An isoleucine sits midway along an open strand of our target, a BTB domain-containing protein from Poales, with a patch of helices nearby.

The target sequence: MAEFFAHMREASAQRIMIEDMEAAVFKAMLHFIYTDTVPELDLELEAVETMAQHLLVAGDRYGLDRLKVICEGTLSGGINIDTVATTLALAEQHNCSHLKAKCVEFIISTPAILDAVVATEGYKHLETSCPAVLTSIVLSMRGRN

Our starting minibinder, 73 residues long: SNSLSLFRVSYIGSIPDPERAAEILRERYRGKGVSVSLRFRDGEWILTMNALVPKSEREEVVEDLISIARPPQ

The predicted pose of the binder on its target:
Amino acid sequence: MAEFFAHMREASAQRIMIEDMEAAVFKAMLHFIYTDTVPELDLELEAVETMAQHLLVAGDRYGLDRLKVICEGTLSGGINIDTVATTLALAEQHNCSHLKAKCVEFIISTPAILDAVVATEGYKHLETSCPAVLTSIVLSMRGRN
Amino acid sequence: SNSLSLFRVSYIGSIPDPERAAEILRERYRGKGVSVSLRFRDGEWILTMNALVPKSEREEVVEDLISIARPPQ
Repeated sequence: MAEFFAHMREASAQRIMIEDMEAAVFKAMLHFIYTDTVPELDLELEAVETMAQHLLVAGDRYGLDRLKVICEGTLSGGINIDTVATTLALAEQHNCSHLKAKCVEFIISTPAILDAVVATEGYKHLETSCPAVLTSIVLSMRGRN
Repeated sequence: SNSLSLFRVSYIGSIPDPERAAEILRERYRGKGVSVSLRFRDGEWILTMNALVPKSEREEVVEDLISIARPPQ
């Protein structure tokens, strides 16, 4: 619940607000329901990958299968070192087999990429939460040679 | 369980160095679906973070937000 501490006595007393869903994610979902489009994912912004991750989670939760497919496509095209481990965890959680395969292919593509991904905070979560995914990575590496 | 979920939280108040606070949050949650925005409204800063975190980590996220927005020293 909302919690206010002794800091409320200052002229600019601090407050914490927790919300169930980001307004931008909700707006994009509503727009999709009415139009079958997600113009937010067509922007040339760094935040597109993050928005696609958020919409994948929201879309799967609310049964919006076409939105989920759109988000999988966007994420497949935007795979990068910083986000791939979190995207892979989401692909496992939400049964996105093609996206999962794309993430694994990227992670094992070179030793330098593998080393960089292993150092990310997203990979730390992957190690603790998704042991089946780690097996997929190992098996994919063996199949390369 | 350990499933990642969307978490949106805002700090509203005085922030001595808003841009630095935002950058520290982006780095700490880098790769976890993080987005951070700053707004200034009615004499106060609004520092908002969205991230993909397990529900068990939500209290830690709130503590990080507060300490980064207004460091004790």

Every structure here is predicted, and every verdict on binding is computed from those structures, not measured.

That isoleucine is the target's Ile18. The binder's first strand pairs with the target backbone from Arg15 to Glu19, while its N-terminus and the loop around its Gly31 meet the helices.

Our first variant is S3L/K32L/S67E. In the binder's loops, Ser3 grazes target Gln93 and Lys32 rests on target Glu121; helical Ser67 has no steady partner. The variant ranks higher and becomes the running best. Leu3 now packs against target Gln93 and Leu32 adds target His125, so extra nonpolar contact probably helps, though no substitution is tested alone.

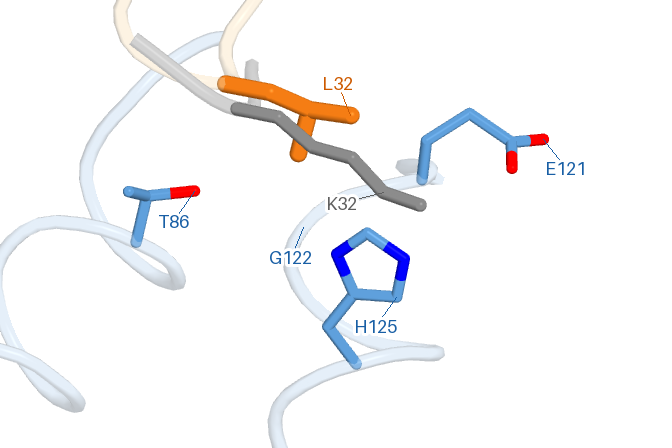
K32L, with the old side chain gray, the new one orange, and target Thr86, Glu121 and His125 blue. Throughout, dashed lines are the polar contacts of just the one model drawn; the text counts only contacts that most of the models share.

Next, N2L/L3H changes the N-terminal loop, where Asn2 touches target Ser129 and Leu3 touches target Gln93. This pair comes out behind in the prediction. Leu2 turns to that glutamine, which His3 holds through a backbone hydrogen bond, perhaps a poor exchange for the earlier packing.

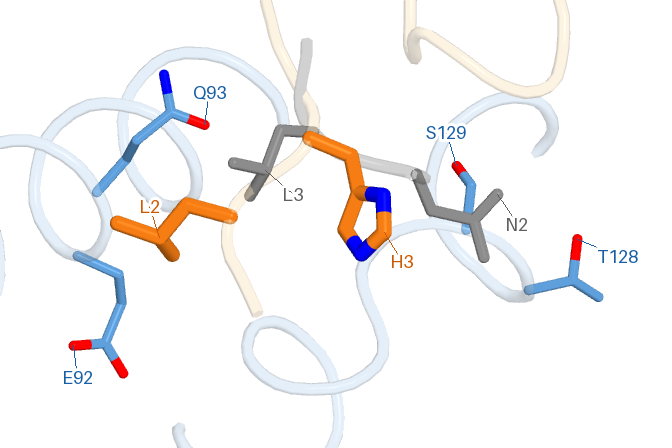
N2L/L3H beside target Gln93 and Ser129.

Now consider R8E/L32V/G33N. First-strand Arg8 forms a salt bridge with target Glu19, Leu32 lies against target Glu121 and His125, and Gly33's backbone bonds to target His54. The combination is computed to be strongly unfavorable. Glu8 keeps the strand pairing but loses the bridge, and the loop loosens. Repulsion from the target's glutamates is one plausible cause.

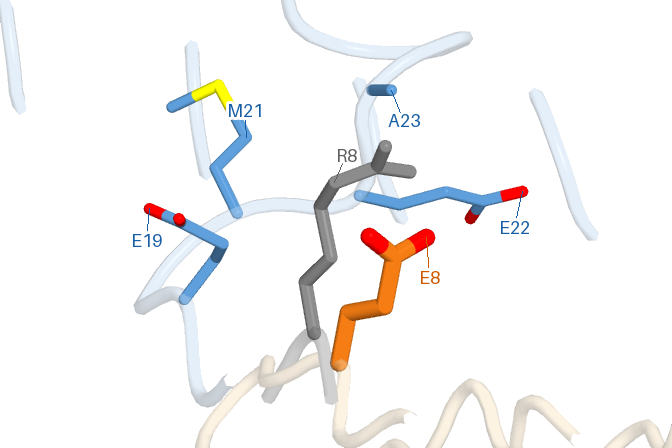
R8E near target Glu19, Met21 and Glu22.

N2Y/I66T replaces Asn2, on target Ser129, and second-helix Ile66, on target Ile16. It is predicted to boost binding, and we carry both forward. Tyr2 covers target Thr128 and Ser129, and binder Leu4 and Pro54 gain packing on the helices. That may outweigh Thr66's fainter contact.

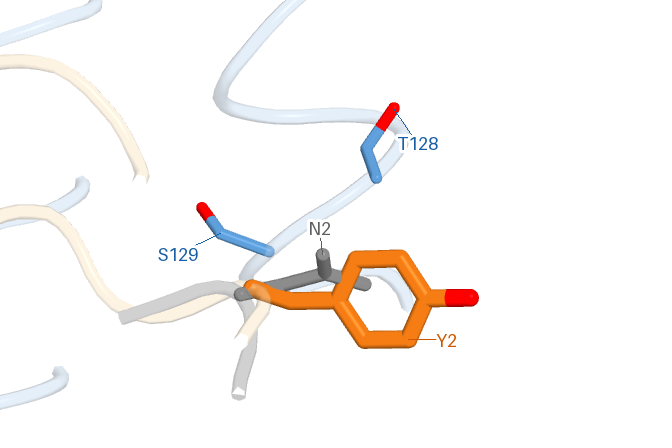
N2Y with target Thr128 and Ser129.

With P54N/E57T, we alter two neighbors of target His125: third-strand Pro54 leans on it, and helical Glu57 hydrogen-bonds to it. The variant ranks lower. Asn54 moves to target Ser129 and Thr57 disengages, suggesting a cost to uncovering the histidine.

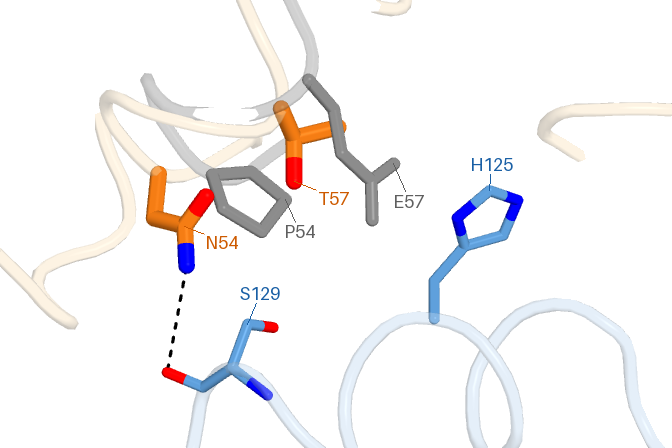
P54N/E57T with target His125 and Ser129.

R8K/V9K/V34S changes the salt-bridging Arg8, its neighbor Val9, which brushes target Ile16 through Ile18, and loop residue Val34, which grazes target Thr50. It falls far behind in the prediction, with no reliable pose to inspect. A charge beside those isoleucines may be costly.

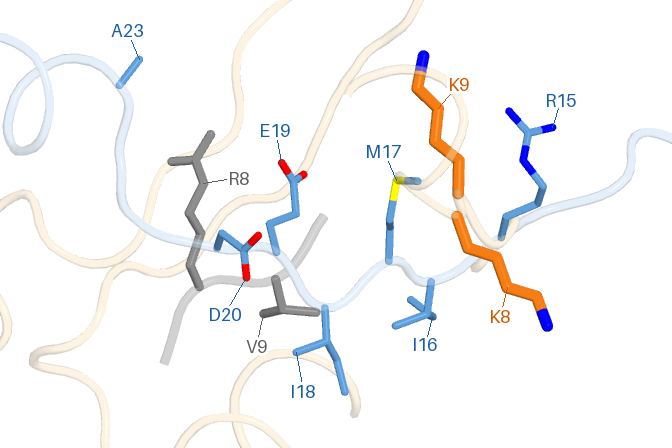
R8K/V9K overlaid on the earlier pose, near target Ile16, Ile18 and Glu19.

In F7S/V9T/E44I, Val9 changes along with Phe7, which covers target Ile18, and third-strand Glu44, which pairs with target Arg15. Predicted binding diminishes sharply. Thr9 still touches only lightly, while Ser7 and Ile44 lose contact. Giving up both hydrophobic cover and a salt bridge is the likely trouble.

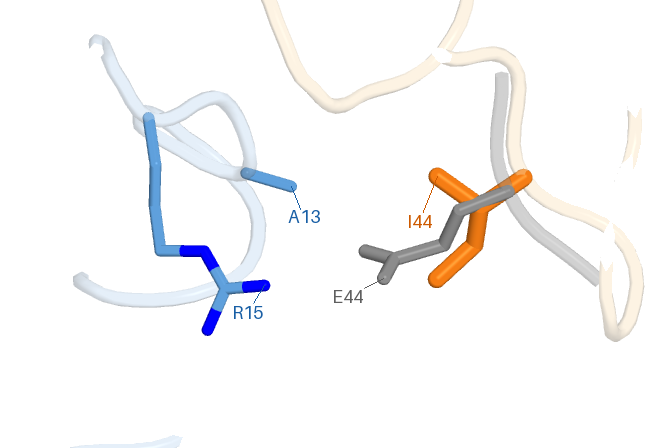
E44I beside target Ala13 and Arg15.

Then comes L3I/S14N/S35P. Leu3 rests on target Gln93, loop residue Ser14 has no steady partner, and second-strand Ser35 skims target Glu22 and His54. This variant ranks far lower and cannot be placed confidently. Proline lacks a backbone hydrogen-bond donor and might disrupt the binder's sheet.

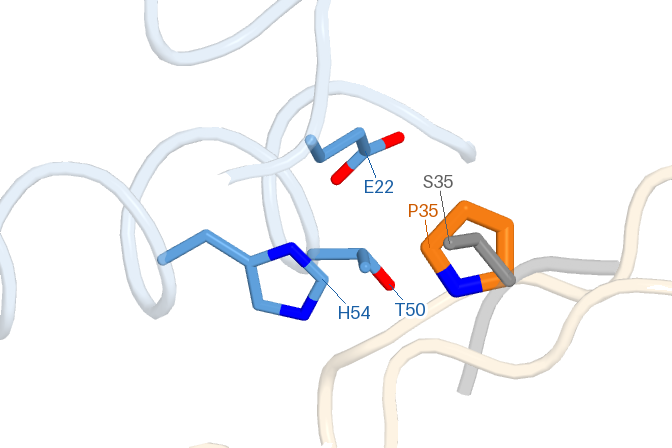
S35P overlaid on the earlier pose, near target Glu22, Thr50 and His54.

I12S/L52K replaces first-strand Ile12, against target Arg15 and Met17, and third-strand Leu52, against target Gln53, Thr86 and Leu90. The computed effect is very unfavorable. The binder shifts, Ser12 loses the methionine, and Lys52 merely brushes target His125. Both positions appear to need nonpolar bulk.

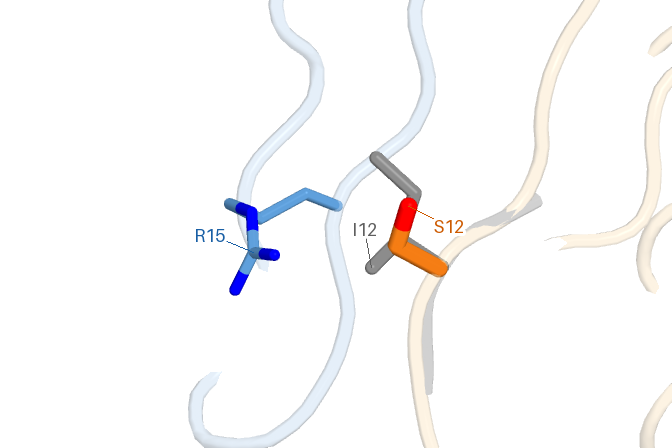
I12S at target Arg15, with the old binder overlaid on the new pose.

Take Y2N/L6A/S14H next. Tyr2 lies on target Thr128 and Ser129, first-strand Leu6 touches target His54, and Ser14 has no lasting contact. This comes out ahead in the prediction and becomes the running best. Asn2 and Ala6 touch only faintly and His14 stays free, but binder Val9 settles on target Ile18 and binder Asn50 bonds to target Glu22. The strands may seat better, though the contacts offer no clear explanation.

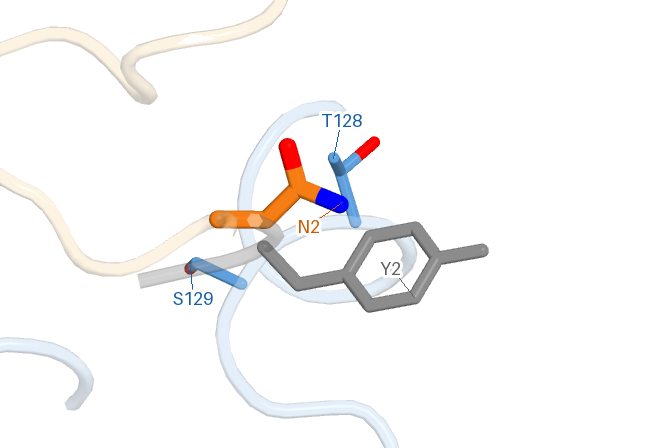
Y2N beside target Thr128 and Ser129.

G31T/L52N/T66L alters Gly31, whose backbone bonds to target Thr86; Leu52, now on target Gln53 and His54; and Thr66, grazing target Gln14 and Ile16. It ranks much lower, without a dependable pose. A crowded loop or a polar residue at 52 could be responsible.

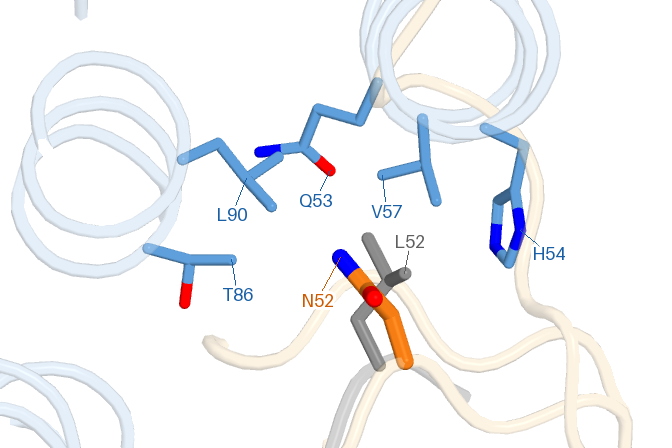
L52N overlaid on the earlier pose, among target Gln53, His54, Val57 and Leu90.

V9Y/R58K changes Val9, on target Ile18, and helical Arg58, which has no steady partner. The pair is predicted to diminish binding greatly. Both new side chains reach that isoleucine, but binder Arg8 and Ser10 lose hydrogen bonds to target Asp20 and Glu19, respectively. Perhaps the ring disturbs the fit between strands.

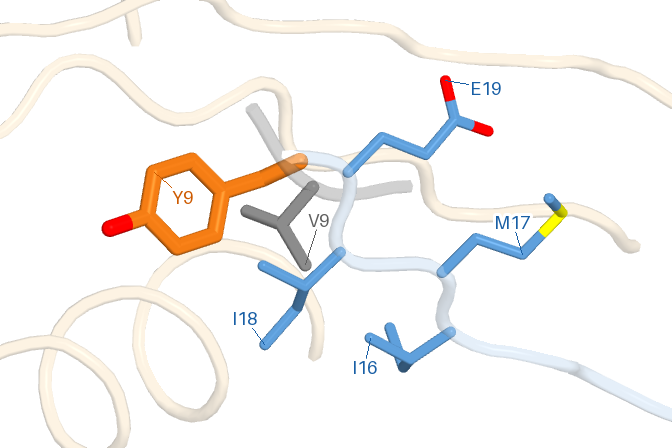
V9Y facing target Ile16 through Glu19.

In L3H/V9F/G31H, the outgoing residues contact target Gln93, Ile18 and Thr86, respectively. The variant lands far behind in the prediction. Those contacts survive, and His31 even adds target Asp82, Thr120 and Glu121. Yet the same two hydrogen bonds disappear, and binder Leu4 leaves target Leu90. New contacts apparently need not compensate for a disturbed fit.

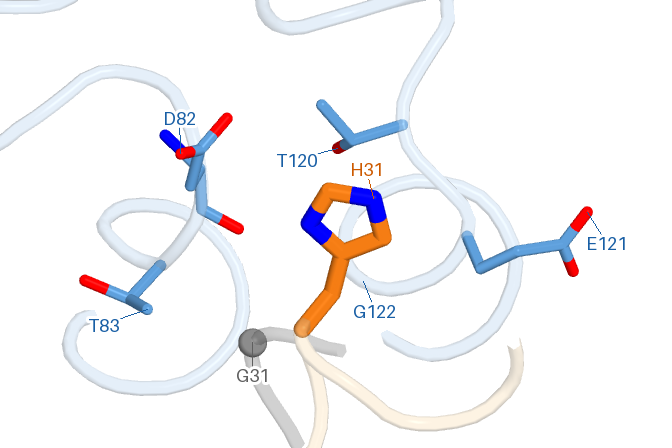
G31H among target Asp82, Thr120 and Glu121.

L3P/S10R replaces Leu3, on target Gln93, and Ser10, which hydrogen-bonds to target Glu19. It is computed to be unfavorable. Pro3 scarcely reaches the glutamine, and Arg10 keeps only its backbone pairing with target Met17. A short hydroxyl may suit this spot better than a long, positive side chain.

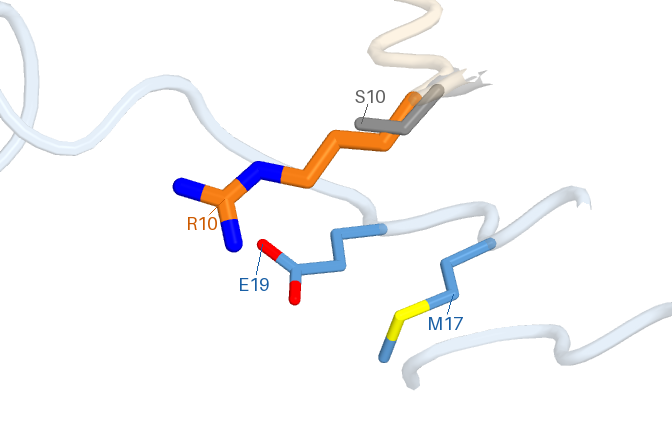
S10R beside target Met17 and Glu19.

With L32I/S56N/R70N, we change Leu32, on target Glu121 and His125, the unengaged helical Ser56, and tail residue Arg70, grazing target Gln14. The ranking is essentially unchanged, so the running best stays. Each replacement behaves like its predecessor, suggesting that either aliphatic side chain fits position 32.

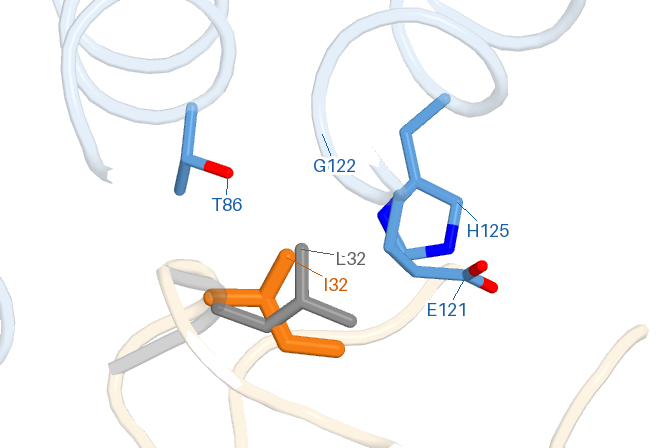
L32I with target Glu121 and His125.

L4R/L32F revisits that leucine and changes first-strand Leu4, which nestles against target Ala89, Leu90 and Ser129. This ranks lower. Arg4 adds hydrogen bonds to target His125 and Ser129, and Phe32 adds target Gly122. Partly burying a charge, or accommodating the ring, may cost more than those contacts return.

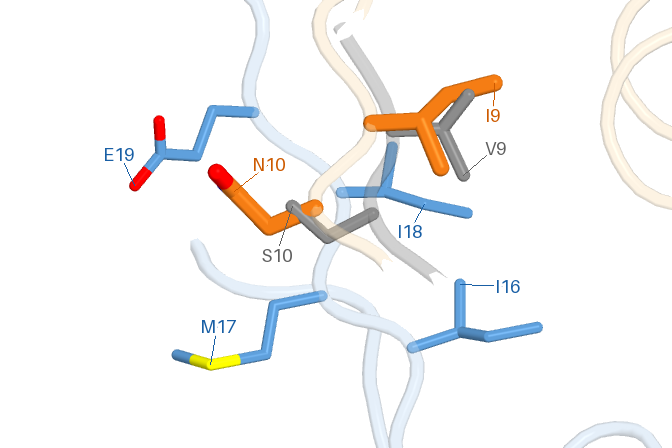
L4R among target Ala89, Leu90, Gln93, His125 and Ser129.

R28L/L32F/E59D changes Leu32 alongside two helical residues: Arg28, which brushes target Glu121, and Glu59, with no steady contact. It is predicted to diminish binding. Leu28 and Asp59 are unengaged, while Phe32 trades target His125 for Gly122. Two setbacks share this phenylalanine, which casts suspicion on it without isolating it.

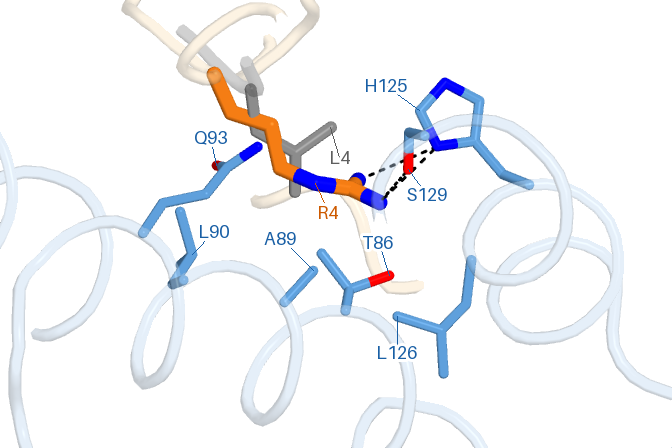
L4R among target Ala89, Leu90, Gln93, His125 and Ser129.



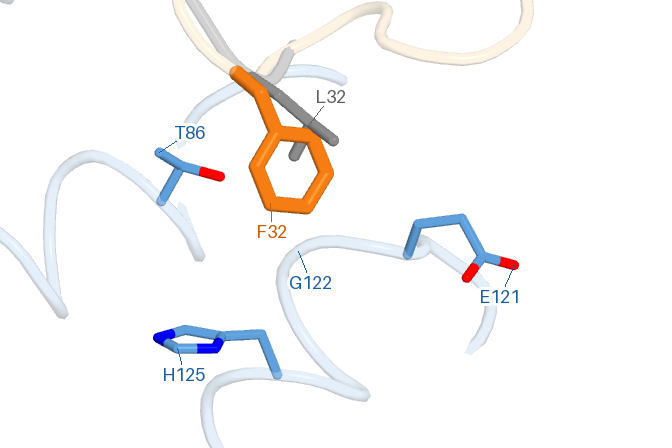
L32F near target Glu121, Gly122 and His125.

The overall best carries S3L/L6A/S14H/K32L/I66T/S67E, with position 2 back at asparagine. It ranks far higher than the start, and its interface is confidently predicted.

Its sequence: SNLLSAFRVSYIGHIPDPERAAEILRERYRGLGVSVSLRFRDGEWILTMNALVPKSEREEVVEDLTEIARPPQ

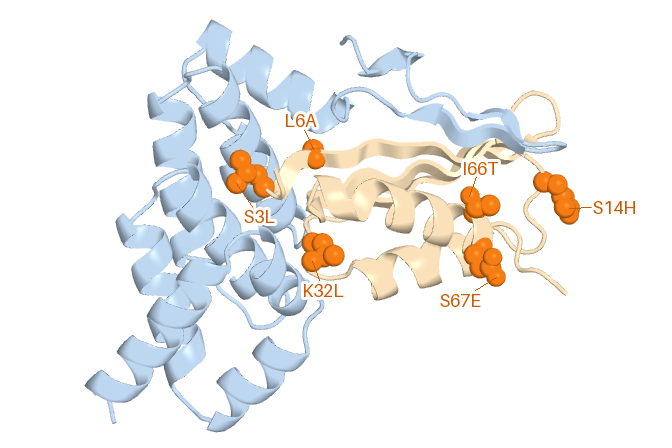
The final complex, with the target pale blue, the binder pale orange, and side chains differing from the start as orange spheres.

So what does this target want? Substitutions always arrive together here, so these preferences are inferred. The predictions favor a strand paired with target Arg15, Met17 and Glu19, with binder Phe7, Val9, Tyr11, Ile12 and Val62 covering the nearby nonpolar side chains. Around that strand, they favor binder Arg8 and Ser10 beside target Glu19, and binder Glu44 opposite target Arg15.

Against the helices, they favor leucines at binder positions 3, 4 and 52, leucine or isoleucine at 32, and glycines at 31 and 33 that let the backbone approach. They argue against proline at 35, a ring at 32, an acid at 8, and charged or polar replacements at 4 and 52. Most consistently, they favor keeping the small, nonpolar Val9, since every variant that replaces it ranks far lower.